Client: What surface of the target does this antibody Fv cover?

Consultant: A patch of helices, strands and loops on a Bet v I/Major latex protein domain-containing protein from Liliopsida. All structures and binding outcomes here are predictions, with no measurements behind them.

Client: The target sequence is: MKGTLCHELEVGLPAGELWEVYGTLRLAQLVVELVPHVLQKVDIVEGDGGVGTVLHLTFPAGDGPQYYKEKYVKVDDENRVKEATVVEGGYLEIGFLSFLVRLEIIDKEEGVSSIIRSTIEYEVDEEHAGNASIVNTAAVAAIAEAVSGHLMKEKNSASN

The starting Fv is: VH: QVQLVQSGAEVKKPGSSVKVSCKASGGTFWVDRNSWVRQAPGQGLEYLGWIIGYNDEIKYNEKFKGRVTITADKSTSTAYMELSSLRSEDTAVYYCARGNGGFFGYYWFLEYWGQGTMVTVSS VL: DVVMTQSPLSLPVTLGQPASISCRSSQSVVNIFGITNLYWFQQRPGQSPRRLIYKGSNRDSGVPDRFSGSGSGTDFTLKISRVEAEDVGVYYCMQGKKNLPTFGQGTKLEIK

Computed backbone of the complex, before any changes:
Amino acid sequence: MKGTLCHELEVGLPAGELWEVYGTLRLAQLVVELVPHVLQKVDIVEGDGGVGTVLHLTFPAGDGPQYYKEKYVKVDDENRVKEATVVEGGYLEIGFLSFLVRLEIIDKEEGVSSIIRSTIEYEVDEEHAGNASIVNTAAVAAIAEAVSGHLMKEKNSASN
Amino acid sequence: QVQLVQSGAEVKKPGSSVKVSCKASGGTFWVDRNSWVRQAPGQGLEYLGWIIGYNDEIKYNEKFKGRVTITADKSTSTAYMELSSLRSEDTAVYYCARGNGGFFGYYWFLEYWGQGTMVTVSS
Amino acid sequence: DVVMTQSPLSLPVTLGQPASISCRSSQSVVNIFGITNLYWFQQRPGQSPRRLIYKGSNRDSGVPDRFSGSGSGTDFTLKISRVEAEDVGVYYCMQGKKNLPTFGQGTKLEIK
Repeated sequence: MKGTLCHELEVGLPAGELWEVYGTLRLAQLVVELVPHVLQKVDIVEGDGGVGTVLHLTFPAGDGPQYYKEKYVKVDDENRVKEATVVEGGYLEIGFLSFLVRLEIIDKEEGVSSIIRSTIEYEVDEEHAGNASIVNTAAVAAIAEAVSGHLMKEKNSASN
Repeated sequence: QVQLVQSGAEVKKPGSSVKVSCKASGGTFWVDRNSWVRQAPGQGLEYLGWIIGYNDEIKYNEKFKGRVTITADKSTSTAYMELSSLRSEDTAVYYCARGNGGFFGYYWFLEYWGQGTMVTVSS
Repeated sequence: DVVMTQSPLSLPVTLGQPASISCRSSQSVVNIFGITNLYWFQQRPGQSPRRLIYKGSNRDSGVPDRFSGSGSGTDFTLKISRVEAEDVGVYYCMQGKKNLPTFGQGTKLEIK
């Protein structure tokens, strides 16, 4: 069984400013700082933020797995697209055959505003098809709001 | 550090409505679950429902079907619970509580509690 | 609805002695990742509830280590290794699986 979910957030920030975070390892570092109830720790297993980078994500004690590893399979600075797929743990432990997050920064009004688009694409084996119900956009939405809010505060402080 | 502050005690007549507010400071109000729980005098805890502010997802206890309305105002970091068609058995302390959303979409921790709002329904 | 059943409902304890509270659910509260969605709350006289234990056995920050949660599947226990005067109150278990959460009836702990 295959599925796709999407969340979009319009932000009054230039796409380049957002991409400096979303397109680099700074995103994971900021998520740990800003939303520790979503992501407790990030360790770099391999790579420097480009394609092939592997991260070990540790989640706070809660109702999901303790960790999973993700691998960057696309980092396209020209089009501001980054894709990461789960390669160990997490969703793979409960019958998912694939789980990919695509992060996009889209110009809405050049130099002024952008859209943060977060897409989740997954496949669950038929034996575990009911487990697809746990997939939602809450984490990617929380990240988008927290990061954009943080960058807006920095921009406003600099203008004062 | 999340703090939840509720509106003050109310005395209501049967058949009327009450709206209790819960203002949050700290935390990520609109991604957290804002829950309402009540406790009648000398009785246990009873869950009324919850709302998630970022998408307005709502779940109600079917016992209160049609009488309870839960809302949130992200701009003021305030959740509301309104109970209509009040009866004497609705006399209770009404609590708001907040639980963080997890990475895997699980919602329920009730980590932070408000101070409670006494609602007395009497004729 | 998942029904949570506590026992005992009234628990008189001698100061300094252990206390044990049982909670049984009508269905498993273990999620698809194997995580126990079982919580314990303490309510002291005249106060709001306070979360003590989350996810079966994890103590919240500031909760003394004399409190411990254990169990699996449908049978859970809250233990207090040495009861202190400040432990007087009502204790509730709660299931937090996907559906609307439900509480046990409460256990009133008193010093005899």

Consultant: Numbering runs sequentially along each chain, without an antibody scheme. Binder residues are marked heavy or light; the rest belong to the target.

Client: Tell me whether heavy Phe103His, in CDR-H3, affects binding.

Consultant: The starting design has no reliable placement, so its contacts are unknown. Predicted binding weakens, and the variant's equally uncertain placement offers no explanation. The start remains our baseline, the best design so far.

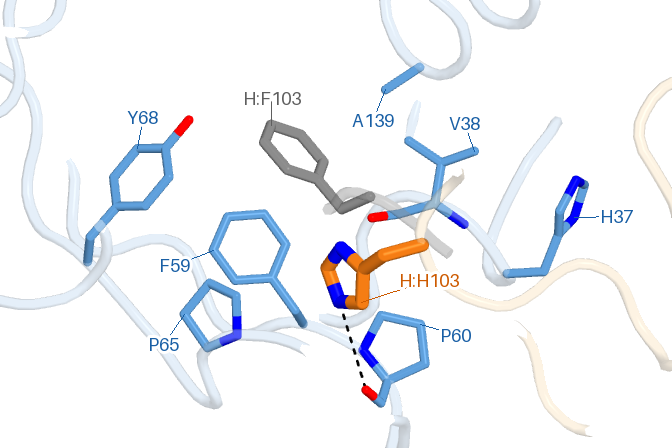
Heavy Phe103His, old side chain gray and new orange, with target residues including Val38, Phe59 and Tyr68 in blue. In every panel, a dashed line is a polar contact in that particular model; a bond that most other predictions lack is treated as absent in the text.

Client: If the baseline acquires heavy Thr28Ile and light Phe33Trp, whose old contacts are also unknown, which way does binding move?

Consultant: Sharply upward, by prediction, making this the baseline. The Fv now docks convincingly. In CDR-H1, heavy Ile28 rests against helical Glu145 and Ala146; in CDR-L1, light Trp33 covers Gly64, Pro65, Gly90, Tyr91, Ile94 and Ile134. Extra nonpolar surface may anchor both loops, though this step cannot divide the credit.

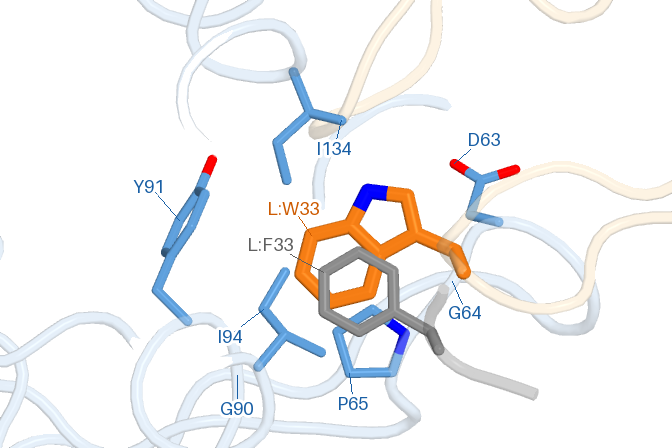
Light Phe33Trp with target Pro65, Tyr91, Ile94 and Ile134.

Client: Is a variant with heavy Gly102Leu, heavy Phe103Leu, light Ile32Glu and light Lys55Arg stronger?

Consultant: Heavy Gly102 grazes His37 and Asp63, while heavy Phe103 nestles among Val38, Leu57, Phe59, Tyr68 and Ala139. Light Ile32 meets Asn131 and Ile134, and light Lys55 salt-bridges Asp63. No, the variant is predicted to be far weaker. The Fv shifts, the salt bridge goes, and heavy Leu103 retains only Val38 and Ala139, perhaps underfilling that hydrophobic pocket.

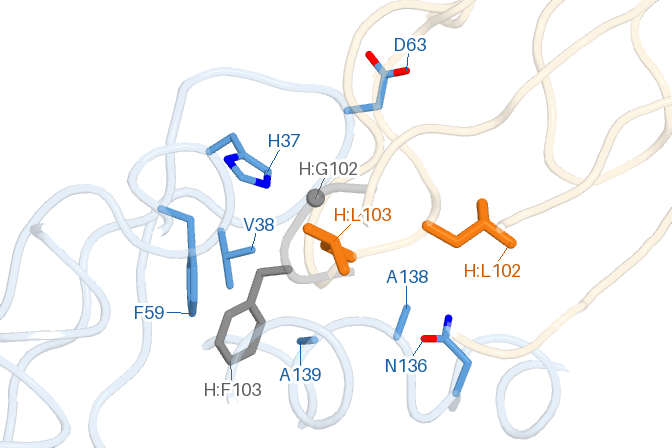
Heavy Phe103Leu and Gly102Leu with target His37, Val38 and Phe59.

Client: Where does heavy Tyr54Ile with light Ile32Met, Ile35Pro and Lys55His land?

Consultant: Heavy Tyr54, in CDR-H2, touches His7 and Ala141 and hydrogen-bonds to Thr137 and the Ala138 backbone. Light Ile35 lines Gly62 through Gly64; the other two sit as before. The variant is modelled far below the baseline, with no dependable placement. Losing the tyrosine's bonds or constraining CDR-L1 with proline could contribute.

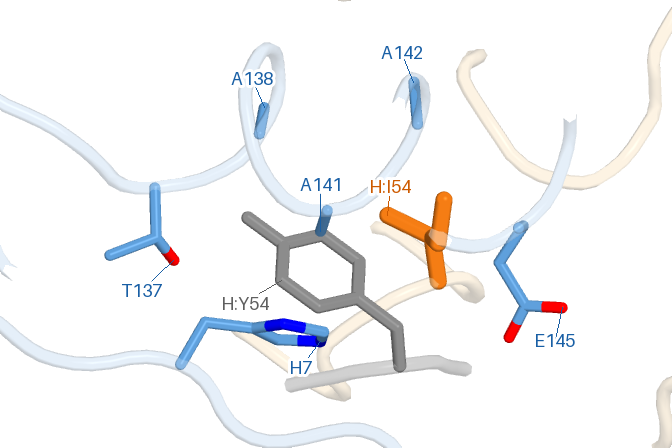
Heavy Tyr54Ile with target His7, Thr137 and Ala141.

Client: Tell me whether heavy Trp30Ser and Asn100Arg with light Ile32Val and Ile35Lys affect binding.

Consultant: Heavy Trp30 brushes Glu145, heavy Asn100 meets His37, and both light isoleucines sit as described. They seem to: computed binding weakens. Hydrogen bonds form to Glu145 and His37, but others to Asn136 and Gly62 disappear, and light Lys35 misses Gly64. The gains apparently fail to cover the losses.

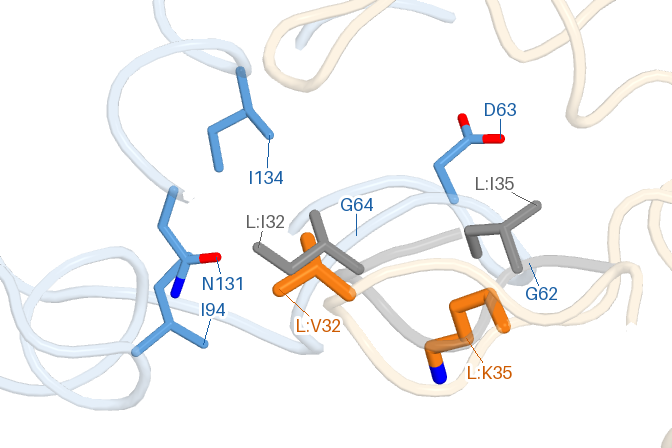
Light Ile35Lys and Ile32Val with target Asp63, Gly64 and Ile134.

Client: Suppose the baseline takes heavy Asn100Tyr and Phe104Leu. Which way does binding go?

Consultant: Heavy Asn100 touches His37; heavy Phe104 lies against Phe59, Pro65, Tyr68 and Tyr91, its backbone bonding to Asn136. Expect a steep fall. Heavy Tyr100 still meets His37, but heavy Leu104 keeps only Pro65 and Tyr91, suggesting that lost aromatic packing matters.

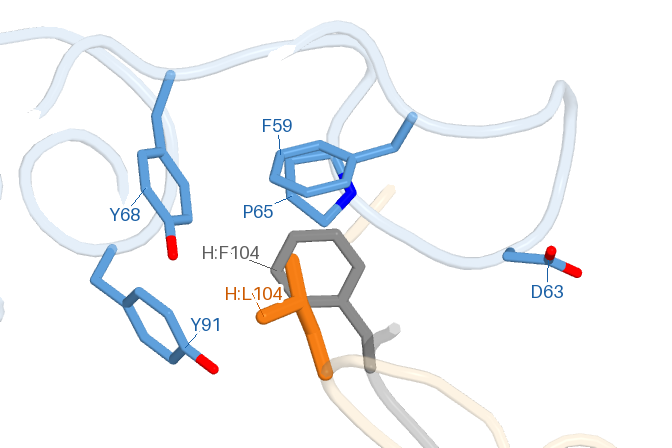
Heavy Phe104Leu with target Phe59, Tyr68 and Tyr91.

Client: Is heavy Gly101Val stronger? The glycine only skims His37 and Val38.

Consultant: Yes, predicted stronger, and it becomes the baseline. Heavy Val101 and heavy Val31 settle against Ala138, and heavy Ile28 reaches Val35. Filling space beside the helix plausibly outweighs losing light Lys55's salt bridge.

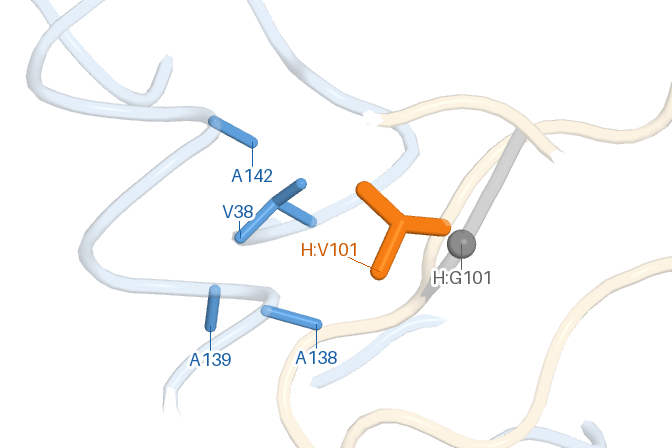
Heavy Gly101Val with target Val38 and Ala138.

Client: Where does heavy Phe103Trp land? The phenylalanine now touches Val38, Phe59, Tyr68 and Ala139, with a backbone bond to Asp63.

Consultant: On par in the predictions, so the baseline stays. Tryptophan trades Ala139 for Leu39, Leu57, Ile143 and a hydrogen bond to Tyr68. The pocket seems to accept a larger ring without rewarding it.

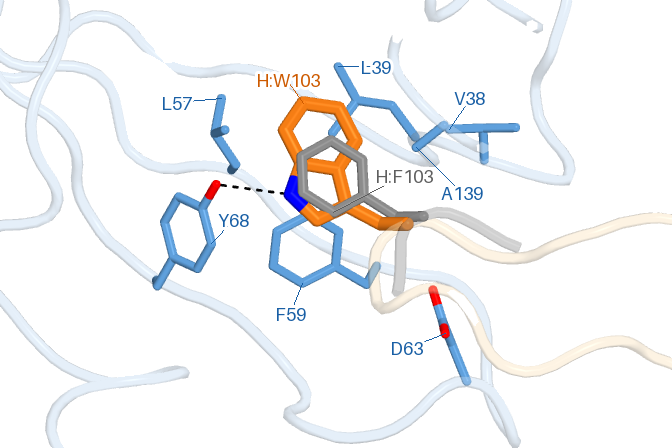
Heavy Phe103Trp with target Leu39, Leu57 and Tyr68.

Client: Tell me whether heavy Tyr54Gly, Val101Leu and Phe104Tyr with light Lys55Arg change binding.

Consultant: Heavy Tyr54 holds the Thr137 region, heavy Val101 meets Ala138, heavy Phe104 occupies its aromatic cluster, and light Lys55 touches Gly62. Modelled binding weakens greatly. Heavy Leu101 keeps Ala138 and light Arg55 bonds to Gly62, but heavy Gly54 scarcely reaches the target, and heavy Tyr104 loses Phe59 and Asn136. Those losses probably dominate.

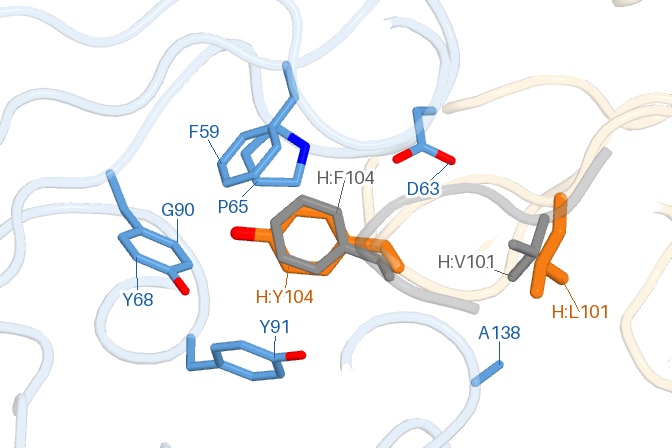
Heavy Phe104Tyr and Val101Leu with target Phe59, Tyr91 and Ala138.

Client: If we add heavy Val31Thr, Tyr106Gln and Trp108Tyr with light Ile32Val, where does binding move?

Consultant: Heavy Val31 touches Ala138, Ala141 and Ala142; heavy Tyr106 grazes Asp63 and Ile134; heavy Trp108 leans on Gly62 and Asp63; light Ile32 meets Ile94, Asn131 and Ile134. Upward, the prediction says, and all four substitutions join the baseline. Heavy Tyr108 hydrogen-bonds to Asp63 and the backbones of Gly62 and Asp63, while the other three shed contacts. Its hydroxyl may suit this polar loop, though the step doesn't isolate it.

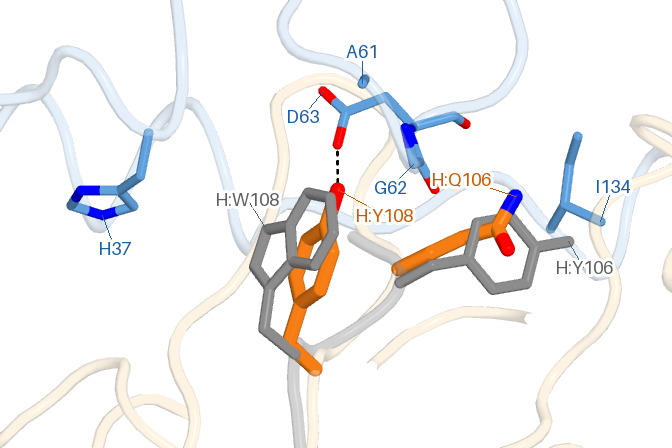
Heavy Trp108Tyr and Tyr106Gln with target Gly62 and Asp63.

Client: Is light Trp33Met stronger? The tryptophan still spans its patch around Pro65 and Tyr91.

Consultant: No, it's predicted to be weaker. Methionine retains Pro65, Ile94 and Ile134 but loses Gly64, Gly90 and Tyr91. A thin, flexible chain probably cannot replace the broad ring.

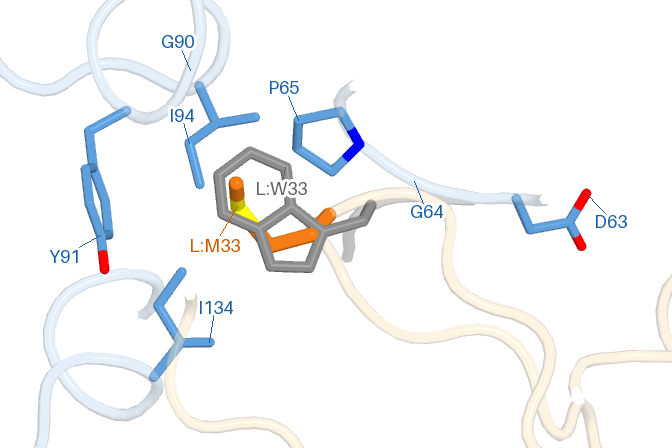
Light Trp33Met with target Pro65, Gly90 and Tyr91.

Client: Where does heavy Tyr54Leu with heavy Tyr108Trp land? Those tyrosines bond around Thr137 and Asp63, respectively.

Consultant: Far below the baseline, as computed. Heavy Leu54 lies against Ala141, Ala142 and Glu145, and heavy Trp108 merely rests on Asp63. Both lose their hydrogen bonds, a likely cause.

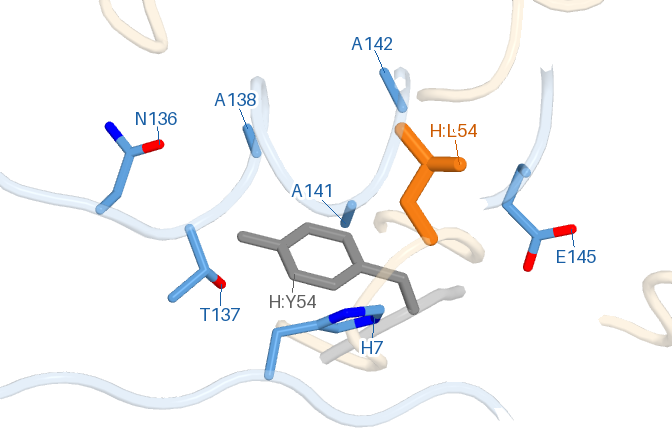
Heavy Tyr54Leu with target Thr137, Ala141 and Glu145.

Client: Tell me whether heavy Asn100Leu, Gly102Ile and Phe104Trp with light Trp33Leu affect binding.

Consultant: The first two border His37, while heavy Phe104 and light Trp33 share Pro65, Gly90 and Tyr91. Predicted binding drops sharply. The Fv shifts, heavy Trp104 leaves Phe59 and Tyr68 for light Trp33's former patch, and light Leu33 touches only Ile134. One ring seemingly cannot do the work of two.

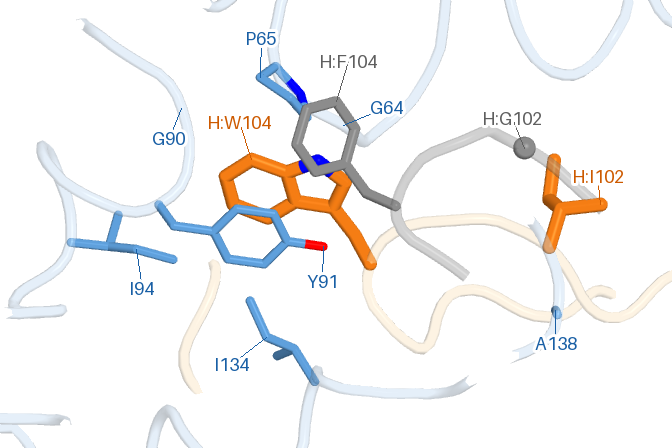
Heavy Phe104Trp and Gly102Ile with target Pro65, Tyr91 and Ile134.

Client: With heavy Phe103His and Gly105Lys, which way would binding move?

Consultant: Heavy Phe103 contacts Val38, Leu57, Phe59 and Tyr68; heavy Gly105's backbone bonds to Asn136. Steeply downward, by prediction. Heavy His103 bonds to Tyr68 but loses Val38 and Leu57, while heavy Lys105 swaps the Asn136 bond for one to Ser133's backbone. Histidine may be too polar here, consistent with the first step.

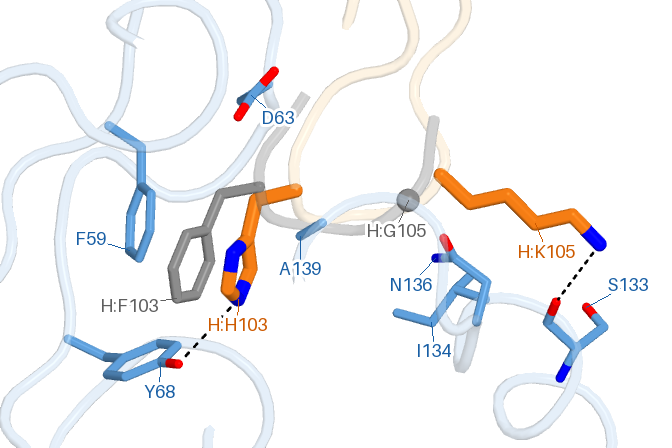
Heavy Phe103His and Gly105Lys with target Tyr68, Ser133 and Asn136.

Client: Which design comes out best?

Consultant: The one carrying heavy Thr28Ile, Val31Thr, Gly101Val, Tyr106Gln and Trp108Tyr, plus light Ile32Val and Phe33Trp. It has a confidently modelled interface and far better predicted binding than the start: VH: QVQLVQSGAEVKKPGSSVKVSCKASGGIFWTDRNSWVRQAPGQGLEYLGWIIGYNDEIKYNEKFKGRVTITADKSTSTAYMELSSLRSEDTAVYYCARGNVGFFGQYYFLEYWGQGTMVTVSS VL: DVVMTQSPLSLPVTLGQPASISCRSSQSVVNVWGITNLYWFQQRPGQSPRRLIYKGSNRDSGVPDRFSGSGSGTDFTLKISRVEAEDVGVYYCMQGKKNLPTFGQGTKLEIK

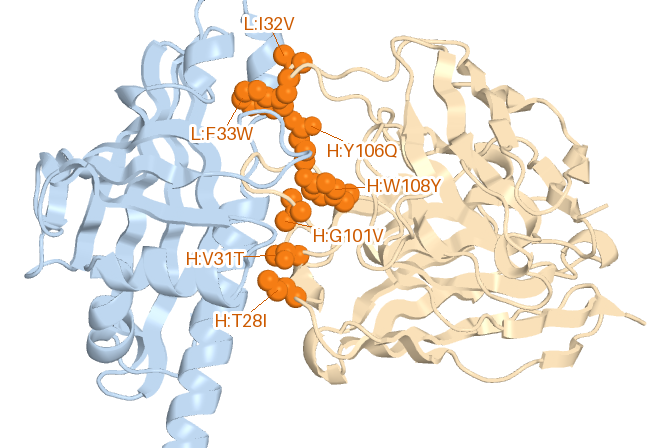
The whole final complex, target pale blue and binder pale orange, with side chains changed from the start as orange spheres.

Client: What does this target want from a binder?

Consultant: The predictions favor hydrophobic rings at the center: phenylalanine or tryptophan at heavy 103 and phenylalanine at heavy 104 against Phe59 and Tyr68, with tryptophan at light 33 across Pro65 and Tyr91. Around them, they favor branched nonpolar residues at heavy 28 and 101 along the helix, and hydrogen-bonding tyrosines at heavy 54 and 108. Support for heavy 28, 54, 104 and 108 comes only from combined substitutions, so it is less certain. The predictions discourage replacing these rings with aliphatic chains, putting histidine at heavy 103, or assuming that extra contacts mean tighter binding.